Our target was a methylase from Gammaproteobacteria.

Target sequence: MSFPAPAPFSQASENNKFPILDVLKRHLINRSSLLEVGGGTGQHAAFFARHFPDLIWQSSDIASNVKSLNLRLANTKLKNLPLATSLDVNEETWNYGVYDAIFSANCLHIISEDSVINLLRGASKHINNGGVLLVYGPFKYRGKFTTESNAGFDRWLKARDPESGIRDFEWVNELAEEVGFSLIEDNAMPANNQLLAWAKIKREAS

Starting minibinder: RRRFRLLEISDSESDDEKEGKRKLNRAIEKYNDGDDDSFDADLKEAMAYVDDLKARKGASSPAVRALVFPHFSFFFSAFGF

Predicted complex (target, then binder):
Amino acid sequence: MSFPAPAPFSQASENNKFPILDVLKRHLINRSSLLEVGGGTGQHAAFFARHFPDLIWQSSDIASNVKSLNLRLANTKLKNLPLATSLDVNEETWNYGVYDAIFSANCLHIISEDSVINLLRGASKHINNGGVLLVYGPFKYRGKFTTESNAGFDRWLKARDPESGIRDFEWVNELAEEVGFSLIEDNAMPANNQLLAWAKIKREAS
Amino acid sequence: RRRFRLLEISDSESDDEKEGKRKLNRAIEKYNDGDDDSFDADLKEAMAYVDDLKARKGASSPAVRALVFPHFSFFFSAFGF
Repeated sequence: MSFPAPAPFSQASENNKFPILDVLKRHLINRSSLLEVGGGTGQHAAFFARHFPDLIWQSSDIASNVKSLNLRLANTKLKNLPLATSLDVNEETWNYGVYDAIFSANCLHIISEDSVINLLRGASKHINNGGVLLVYGPFKYRGKFTTESNAGFDRWLKARDPESGIRDFEWVNELAEEVGFSLIEDNAMPANNQLLAWAKIKREAS
Repeated sequence: RRRFRLLEISDSESDDEKEGKRKLNRAIEKYNDGDDDSFDADLKEAMAYVDDLKARKGASSPAVRALVFPHFSFFFSAFGF
């Protein structure tokens, strides 16, 4: 009998989990459902689902990563943590319900700008009114990086994929407002990252 | 995929230099394993550590120079920086 392959591990996800938890405690109290976009190694899903036992934490990733993500999730024995399913944010319809919250960590700087637009549009369609969109990662402000290390990281991303890059906060916030979100928090986080929180408000299309 | 050797860590190095090398080695391991998502996140943490070290000790400090020129700069040059 062979052991299953070990789940992949991210030290960054391990290092940021408590700082992120502190913010999530303010935003996820009394909520019943969350969709995670880009579950990665599953370390966040496994950790946060344990801290919010009345919240169903639905993780998702692109199809090629779902099996790897589920190596970790299958072992948690948490009733509120179903196995992850595939999500391509660029599909016209997402095969998902509507949630009280959406969480995405370290995705916006990897995916293209068009995919960021599609992520925000899709998130708006899949969040209940009064729900929350939570995004963790690096941002720049009015075209300026917050640190030299973020400027260097941006150059690295673009050298590997010219469509990747650290996103401008004002551009992301404008897109979010266009689809009915309103910013409620911009939290400084370790490793020169931010955790942004938007509330979904009912707005007439503009 | 091209594999990179892990950095050797010596007892004679400062604690700051050792920690910077450990962080970069974690990223190199993920790169060698083909785990690009974990690599990106771990590399970013290693780069943030160097930035924090510059703020604490100065950009010209021995530990910063020992990490940046022979290791971080060499690693980036392999990708066309």

Every structure and every effect of a sequence change described here was predicted by computer, not measured.

## Design 1: S38E

We began on the binder's second helix with S38E, replacing a serine that rested against target S10. Predicted binding was essentially unchanged, so the starting design remained the running best. The glutamate reached target T41 as well as S10, but binder D42 lost its hydrogen bond to the backbone of target Q11. Perhaps gain and loss cancelled.

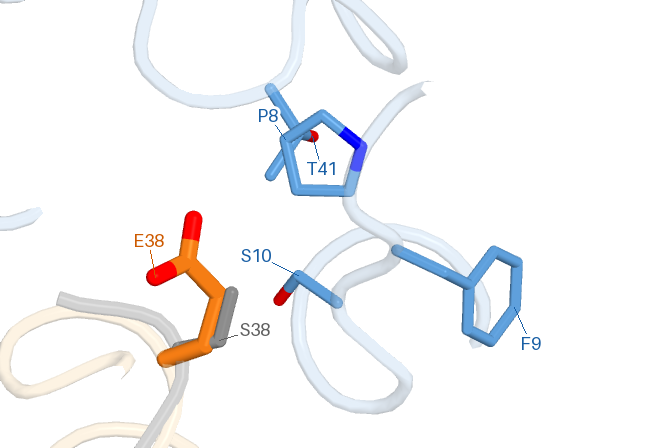
The S38E swap, with the old side chain in gray, the new one in orange, and target P8, F9, S10 and T41 in blue. Each close-up shows one of several predicted models, with close polar atoms joined by dashes; the discussion ignores those that don't recur across predictions.

## Design 2: K44E

K44E reversed a charge on the same helix. The lysine lay against target P138 and F153 and hydrogen-bonded to N150, N193 and the backbone of A191. Predicted binding was greatly reduced. The binder could no longer be placed reliably, probably because glutamate was too short and could not donate the lysine's hydrogen bonds.

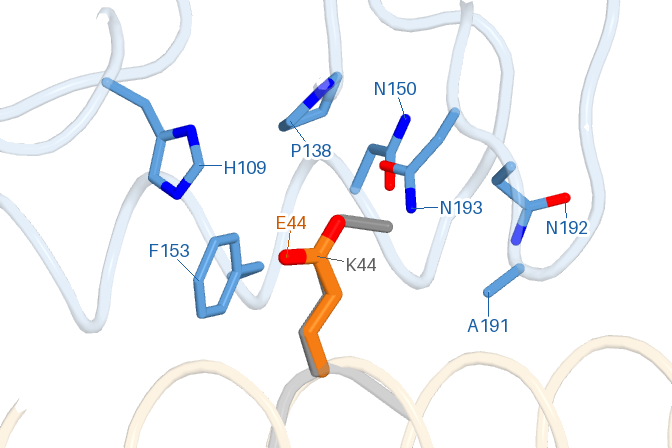
K44E laid onto the earlier design's pose, near target P138, N150, F153, A191 and N193.

## Design 3: A41E

Next came A41E, at a second-helix alanine that only grazed target S10 and A12. This swap was expected to enhance affinity, and it became the running best. The glutamate hydrogen-bonded to target S10 and lay against A12 and N106. Reaching this polar patch apparently outweighed the loss of binder D42's bond to the target Q11 backbone.

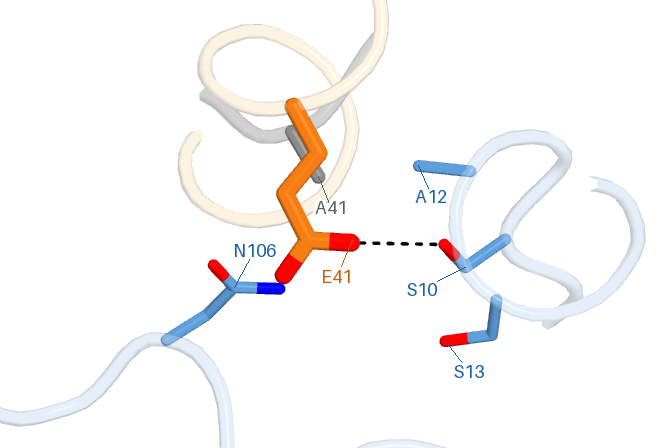
A41E with target S10, A12, S13 and N106.

## Design 4: F39N

F39N put a small amide in place of a second-helix ring that leaned on target W156. Predicted binding was reduced, and the swap was dropped. No dependable bound arrangement emerged. Asparagine, being polar and a poor helix former, may have been ill suited to a helical position beside a tryptophan.

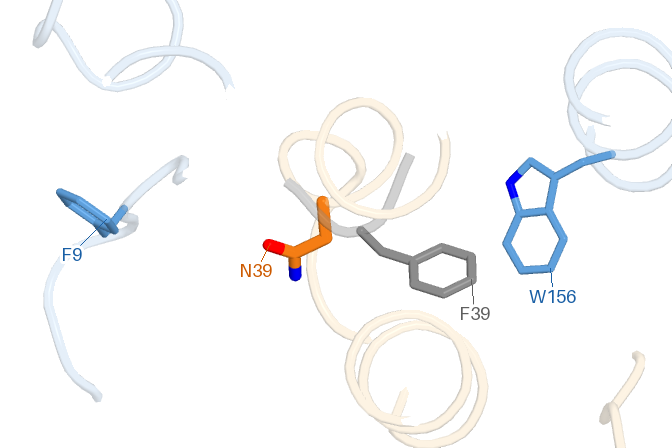
F39N with target F9 and W156.

## Design 5: K44D

K44D brought us back to the lysine that reached in among target P138, N150, F153 and A191. Expected affinity fell sharply, and the binder's position became uncertain. As with glutamate, the likely trouble was a short acid in a site suited to a long, positively charged hydrogen-bond donor.

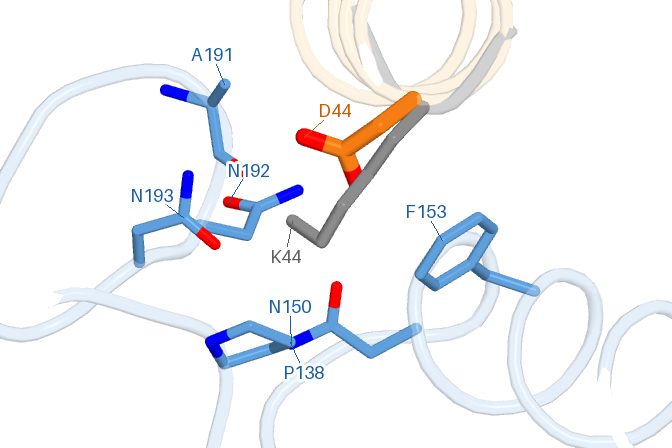
K44D laid onto the earlier design's pose, near target P138, N150, F153, A191 and N193.

## Design 6: K23L/E45W/P70A

Three swaps arrived together in K23L/E45W/P70A. Binder E45, on the second helix, touched target A12 and hydrogen-bonded to N15. Binder K23 and P70, on the first and third helices, had no lasting target contact.

Predicted binding improved, and all three were carried forward. The tryptophan spread across target N15, P190 and A191, while the other two positions stayed out of the interface. Binder F74 and F75 now met target W156, and binder D36 met target R160, although binder E41 lost its bond to target S10. The broad ring may have buried more surface, and removing proline may have steadied the third helix, but these contributions could not be separated.

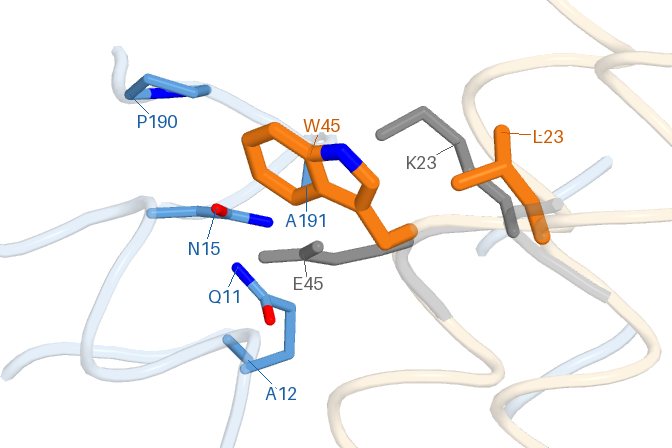
E45W and K23L, with target Q11, A12, N15, P190 and A191.

## Design 7: D35N/F39A/F79L

In D35N/F39A/F79L, the binder's loop residue D35 had only brushed target F9. Binder F39 had rested on target W156, and third-helix F79 on target W156, A159 and R160. Expected affinity stayed about level, and the running best stood.

Binder N35 and A39 made no consistent contact, and L79 kept only target A159. New hydrogen bonds may have compensated, from binder Y31 and D40 to target W156 and from binder E41 to target H109. Notice that the ring at 39 was dispensable here, suggesting that the earlier F39N result owed something to asparagine itself.

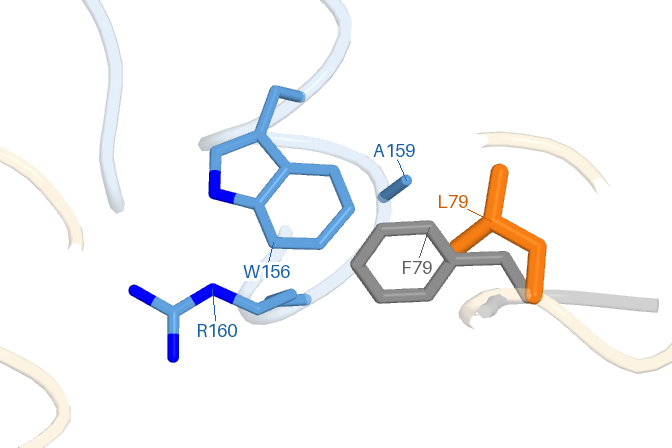
F79L with target W156, A159 and R160.

## Design 8: D42E

D42E added one carbon to a second-helix acid that by now scarcely reached target Q11 and A12. Predicted binding was improved, giving us a new running best. The glutamate hydrogen-bonded to the backbones of both residues and settled against Q11, while binder W45 picked up target A12. Since the charge was the same, extra reach was the likely explanation.

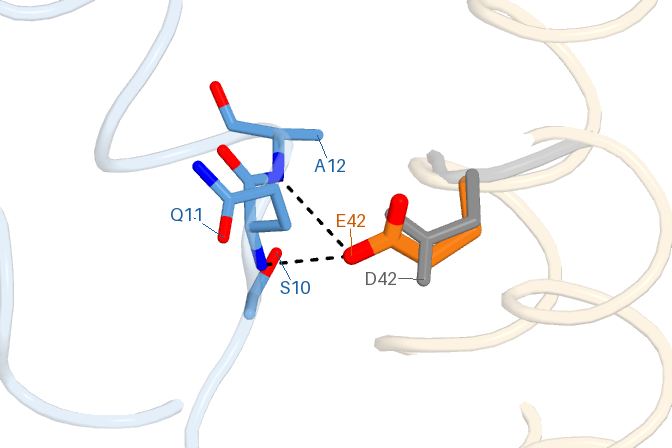
D42E with target S10, Q11 and A12.

## Design 9: D51L

Farther along that helix, D51L removed an aspartate that sat near the like charge of target E148 and hydrogen-bonded to the side chain and backbone of S149. The swap was expected to reduce affinity substantially. Leucine touched target T147, E148 and S149 but could form neither bond, and binder M47 lost contact with S149. Those hydrogen bonds seemed to be worth more than relief from charge repulsion.

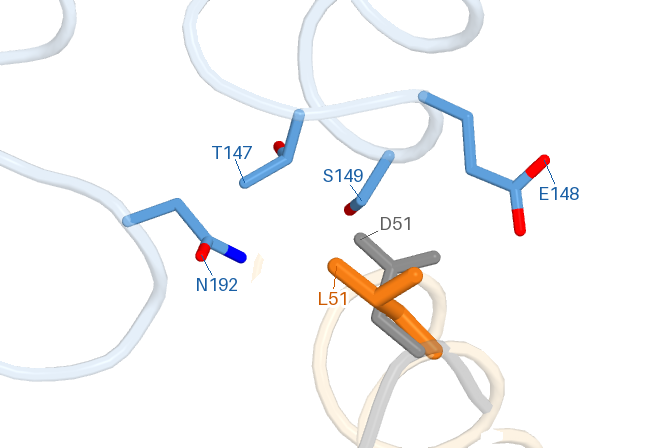
D51L with target T147, E148, S149 and N192.

## Design 10: K44M/A48T

K44M/A48T changed two second-helix residues. The lysine lay on target P138 and F153 and bonded to N150 and the A191 backbone, while the alanine touched A191. Predicted binding dropped steeply, with no trustworthy placement of the binder. Methionine offered a long nonpolar chain without the charged tip, which suggested that the tip mattered, though crowding by threonine could also have contributed.

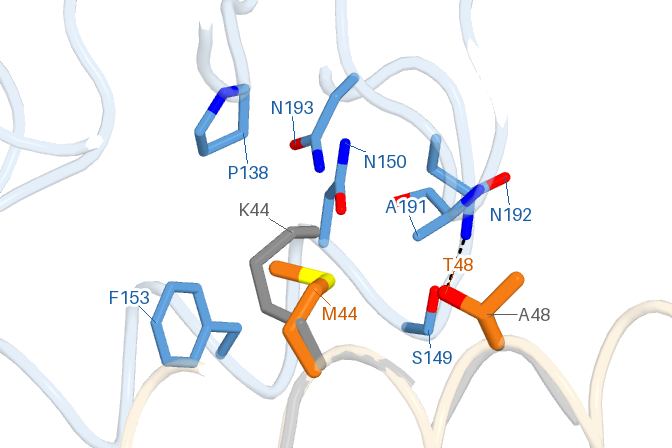
K44M/A48T with target P138, N150, F153, A191 and N193.

## Design 11: A78V/F81T

A78V/F81T took us to the binder's C-terminal end. Third-helix A78 touched target W156, while F81, in the tail, no longer had a stable partner. The pair was expected to enhance affinity and joined the running best.

Valine still touched W156 and threonine stayed free, so the contacts did not explain the gain. A snugger fit at 78 or less exposed hydrophobic surface at 81 was plausible.

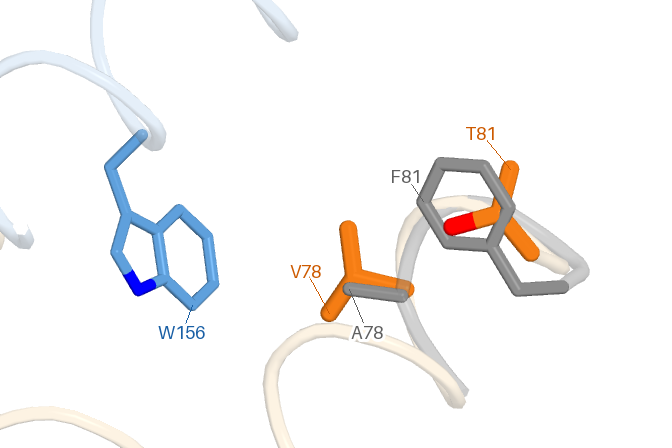
A78V/F81T with target W156.

## Design 12: K44D/W45E

K44D/W45E placed two acids side by side on the second helix. The lysine had bonded to target N150, N193 and the A191 backbone. The tryptophan had covered target A12, N15, N16, P190 and A191, with a hydrogen bond to N16. Predicted binding was far weaker, and no convincing complex formed in the prediction. K44D had already done this alone, so the cost of losing the tryptophan remained unclear.

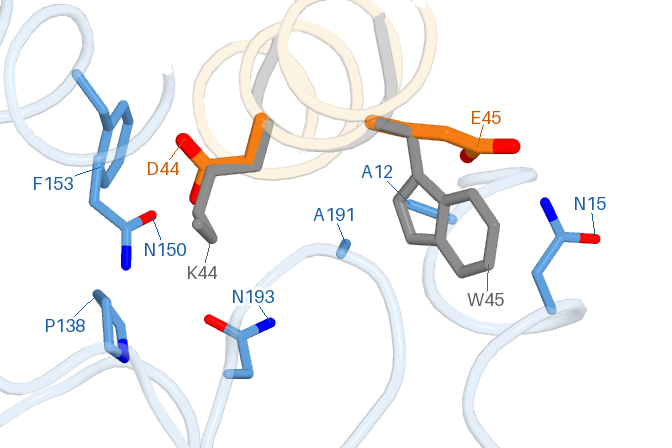
K44D/W45E laid onto the earlier design's pose, near target A12, N15, P138, N150, F153, A191 and N193.

## Design 13: D40F/W45S

D40F/W45S replaced that same tryptophan, along with a second-helix aspartate that touched target F153 and formed a salt bridge with R160. The result was a large reduction in expected affinity.

Phenylalanine met target I110, F153, W156, L157 and R160, but serine hardly reached A12. Binder D36 took over the salt bridge, while binder E41 lost hydrogen bonds to target N106 and the S13 backbone. The new hydrophobic contacts apparently could not cover the losses, though either swap might have been responsible.

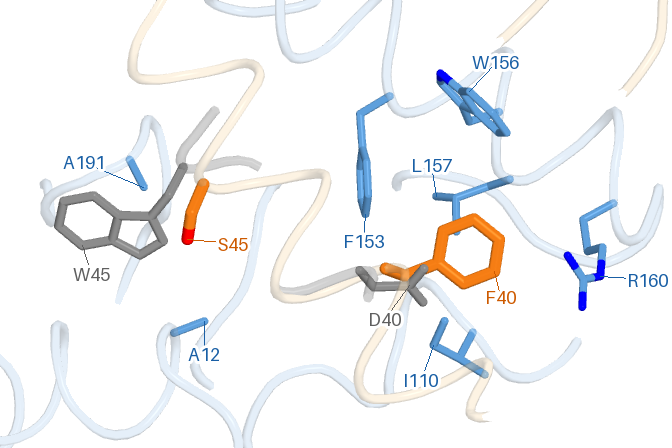
D40F/W45S with target A12, I110, F153, W156, L157, R160 and A191.

## Design 14: E42S/K44D

E42S/K44D shortened both the glutamate that held the backbone of target Q11 and A12 and the lysine lodged against target P138 and F153. Predicted binding was severely reduced, leaving the binder without a well-defined position. Losing the lysine was probably enough, so we learned little about serine at 42.

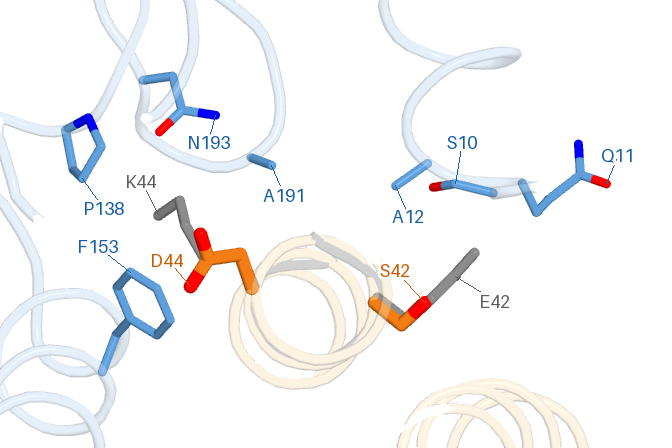
E42S/K44D laid onto the earlier design's pose, near target Q11, A12, P138, F153, A191 and N193.

## Design 15: M47V/F79H

M47V/F79H involved two helices. Binder M47, on the second, lay across target S149, G152 and F153, and binder F79, on the third, across target W156, A159 and R160. Together the swaps were expected to reduce affinity greatly, and neither was kept.

Valine retained only S149 and histidine lost R160, although binder K44 gained a bond to the target N192 backbone. Thinner hydrophobic coverage of this target helix was a likely cause, with each swap's share unknown.

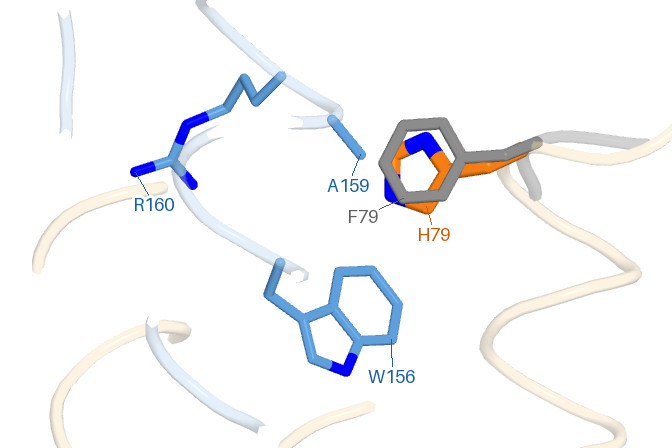
F79H with target W156, A159 and R160.

## What the predictions favored

The overall best was design 11, which carried K23L/A41E/D42E/E45W/P70A/A78V/F81T. Its predicted binding was greatly improved over the start, and its interface was modelled with confidence.

Final sequence: RRRFRLLEISDSESDDEKEGKRLLNRAIEKYNDGDDDSFDEELKWAMAYVDDLKARKGASSPAVRALVFAHFSFFFSVFGT

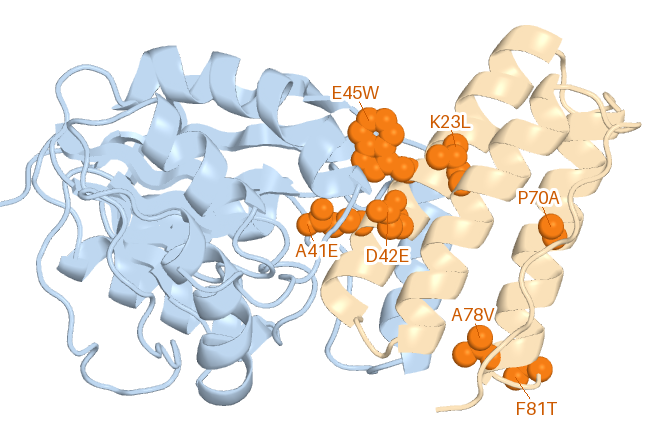
The whole final complex, with the target in pale blue, the binder in pale orange, and side chains that differ from the start as orange spheres.

So what did this target want from a binder? The predictions favored a second helix anchored by lysine at 44, lying on target P138 and F153 and bonding to N150, N193 and the A191 backbone. They favored glutamate at binder 41, reaching target S13 and N106, and at binder 42, reaching the backbone of target Q11 and A12. Aspartate at binder 51 supplied hydrogen bonds to target S149.

With less certainty, because the swaps came in groups, they favored aspartate at binder 40 opposite target R160, a broad tryptophan at binder 45 and a long methionine at binder 47. The best design also gathered the binder's hydrophobic F74, F75, V78 and F79 around target W156, with no proline at binder 70.

The changes to avoid in the binder were acids at 44, leucine at 51 and asparagine at 39, and probably any loss of the lysine's charged tip or shrinking of 45 or 47. Touching more target residues was no guarantee of better predicted binding when well-placed hydrogen bonds were given up in exchange.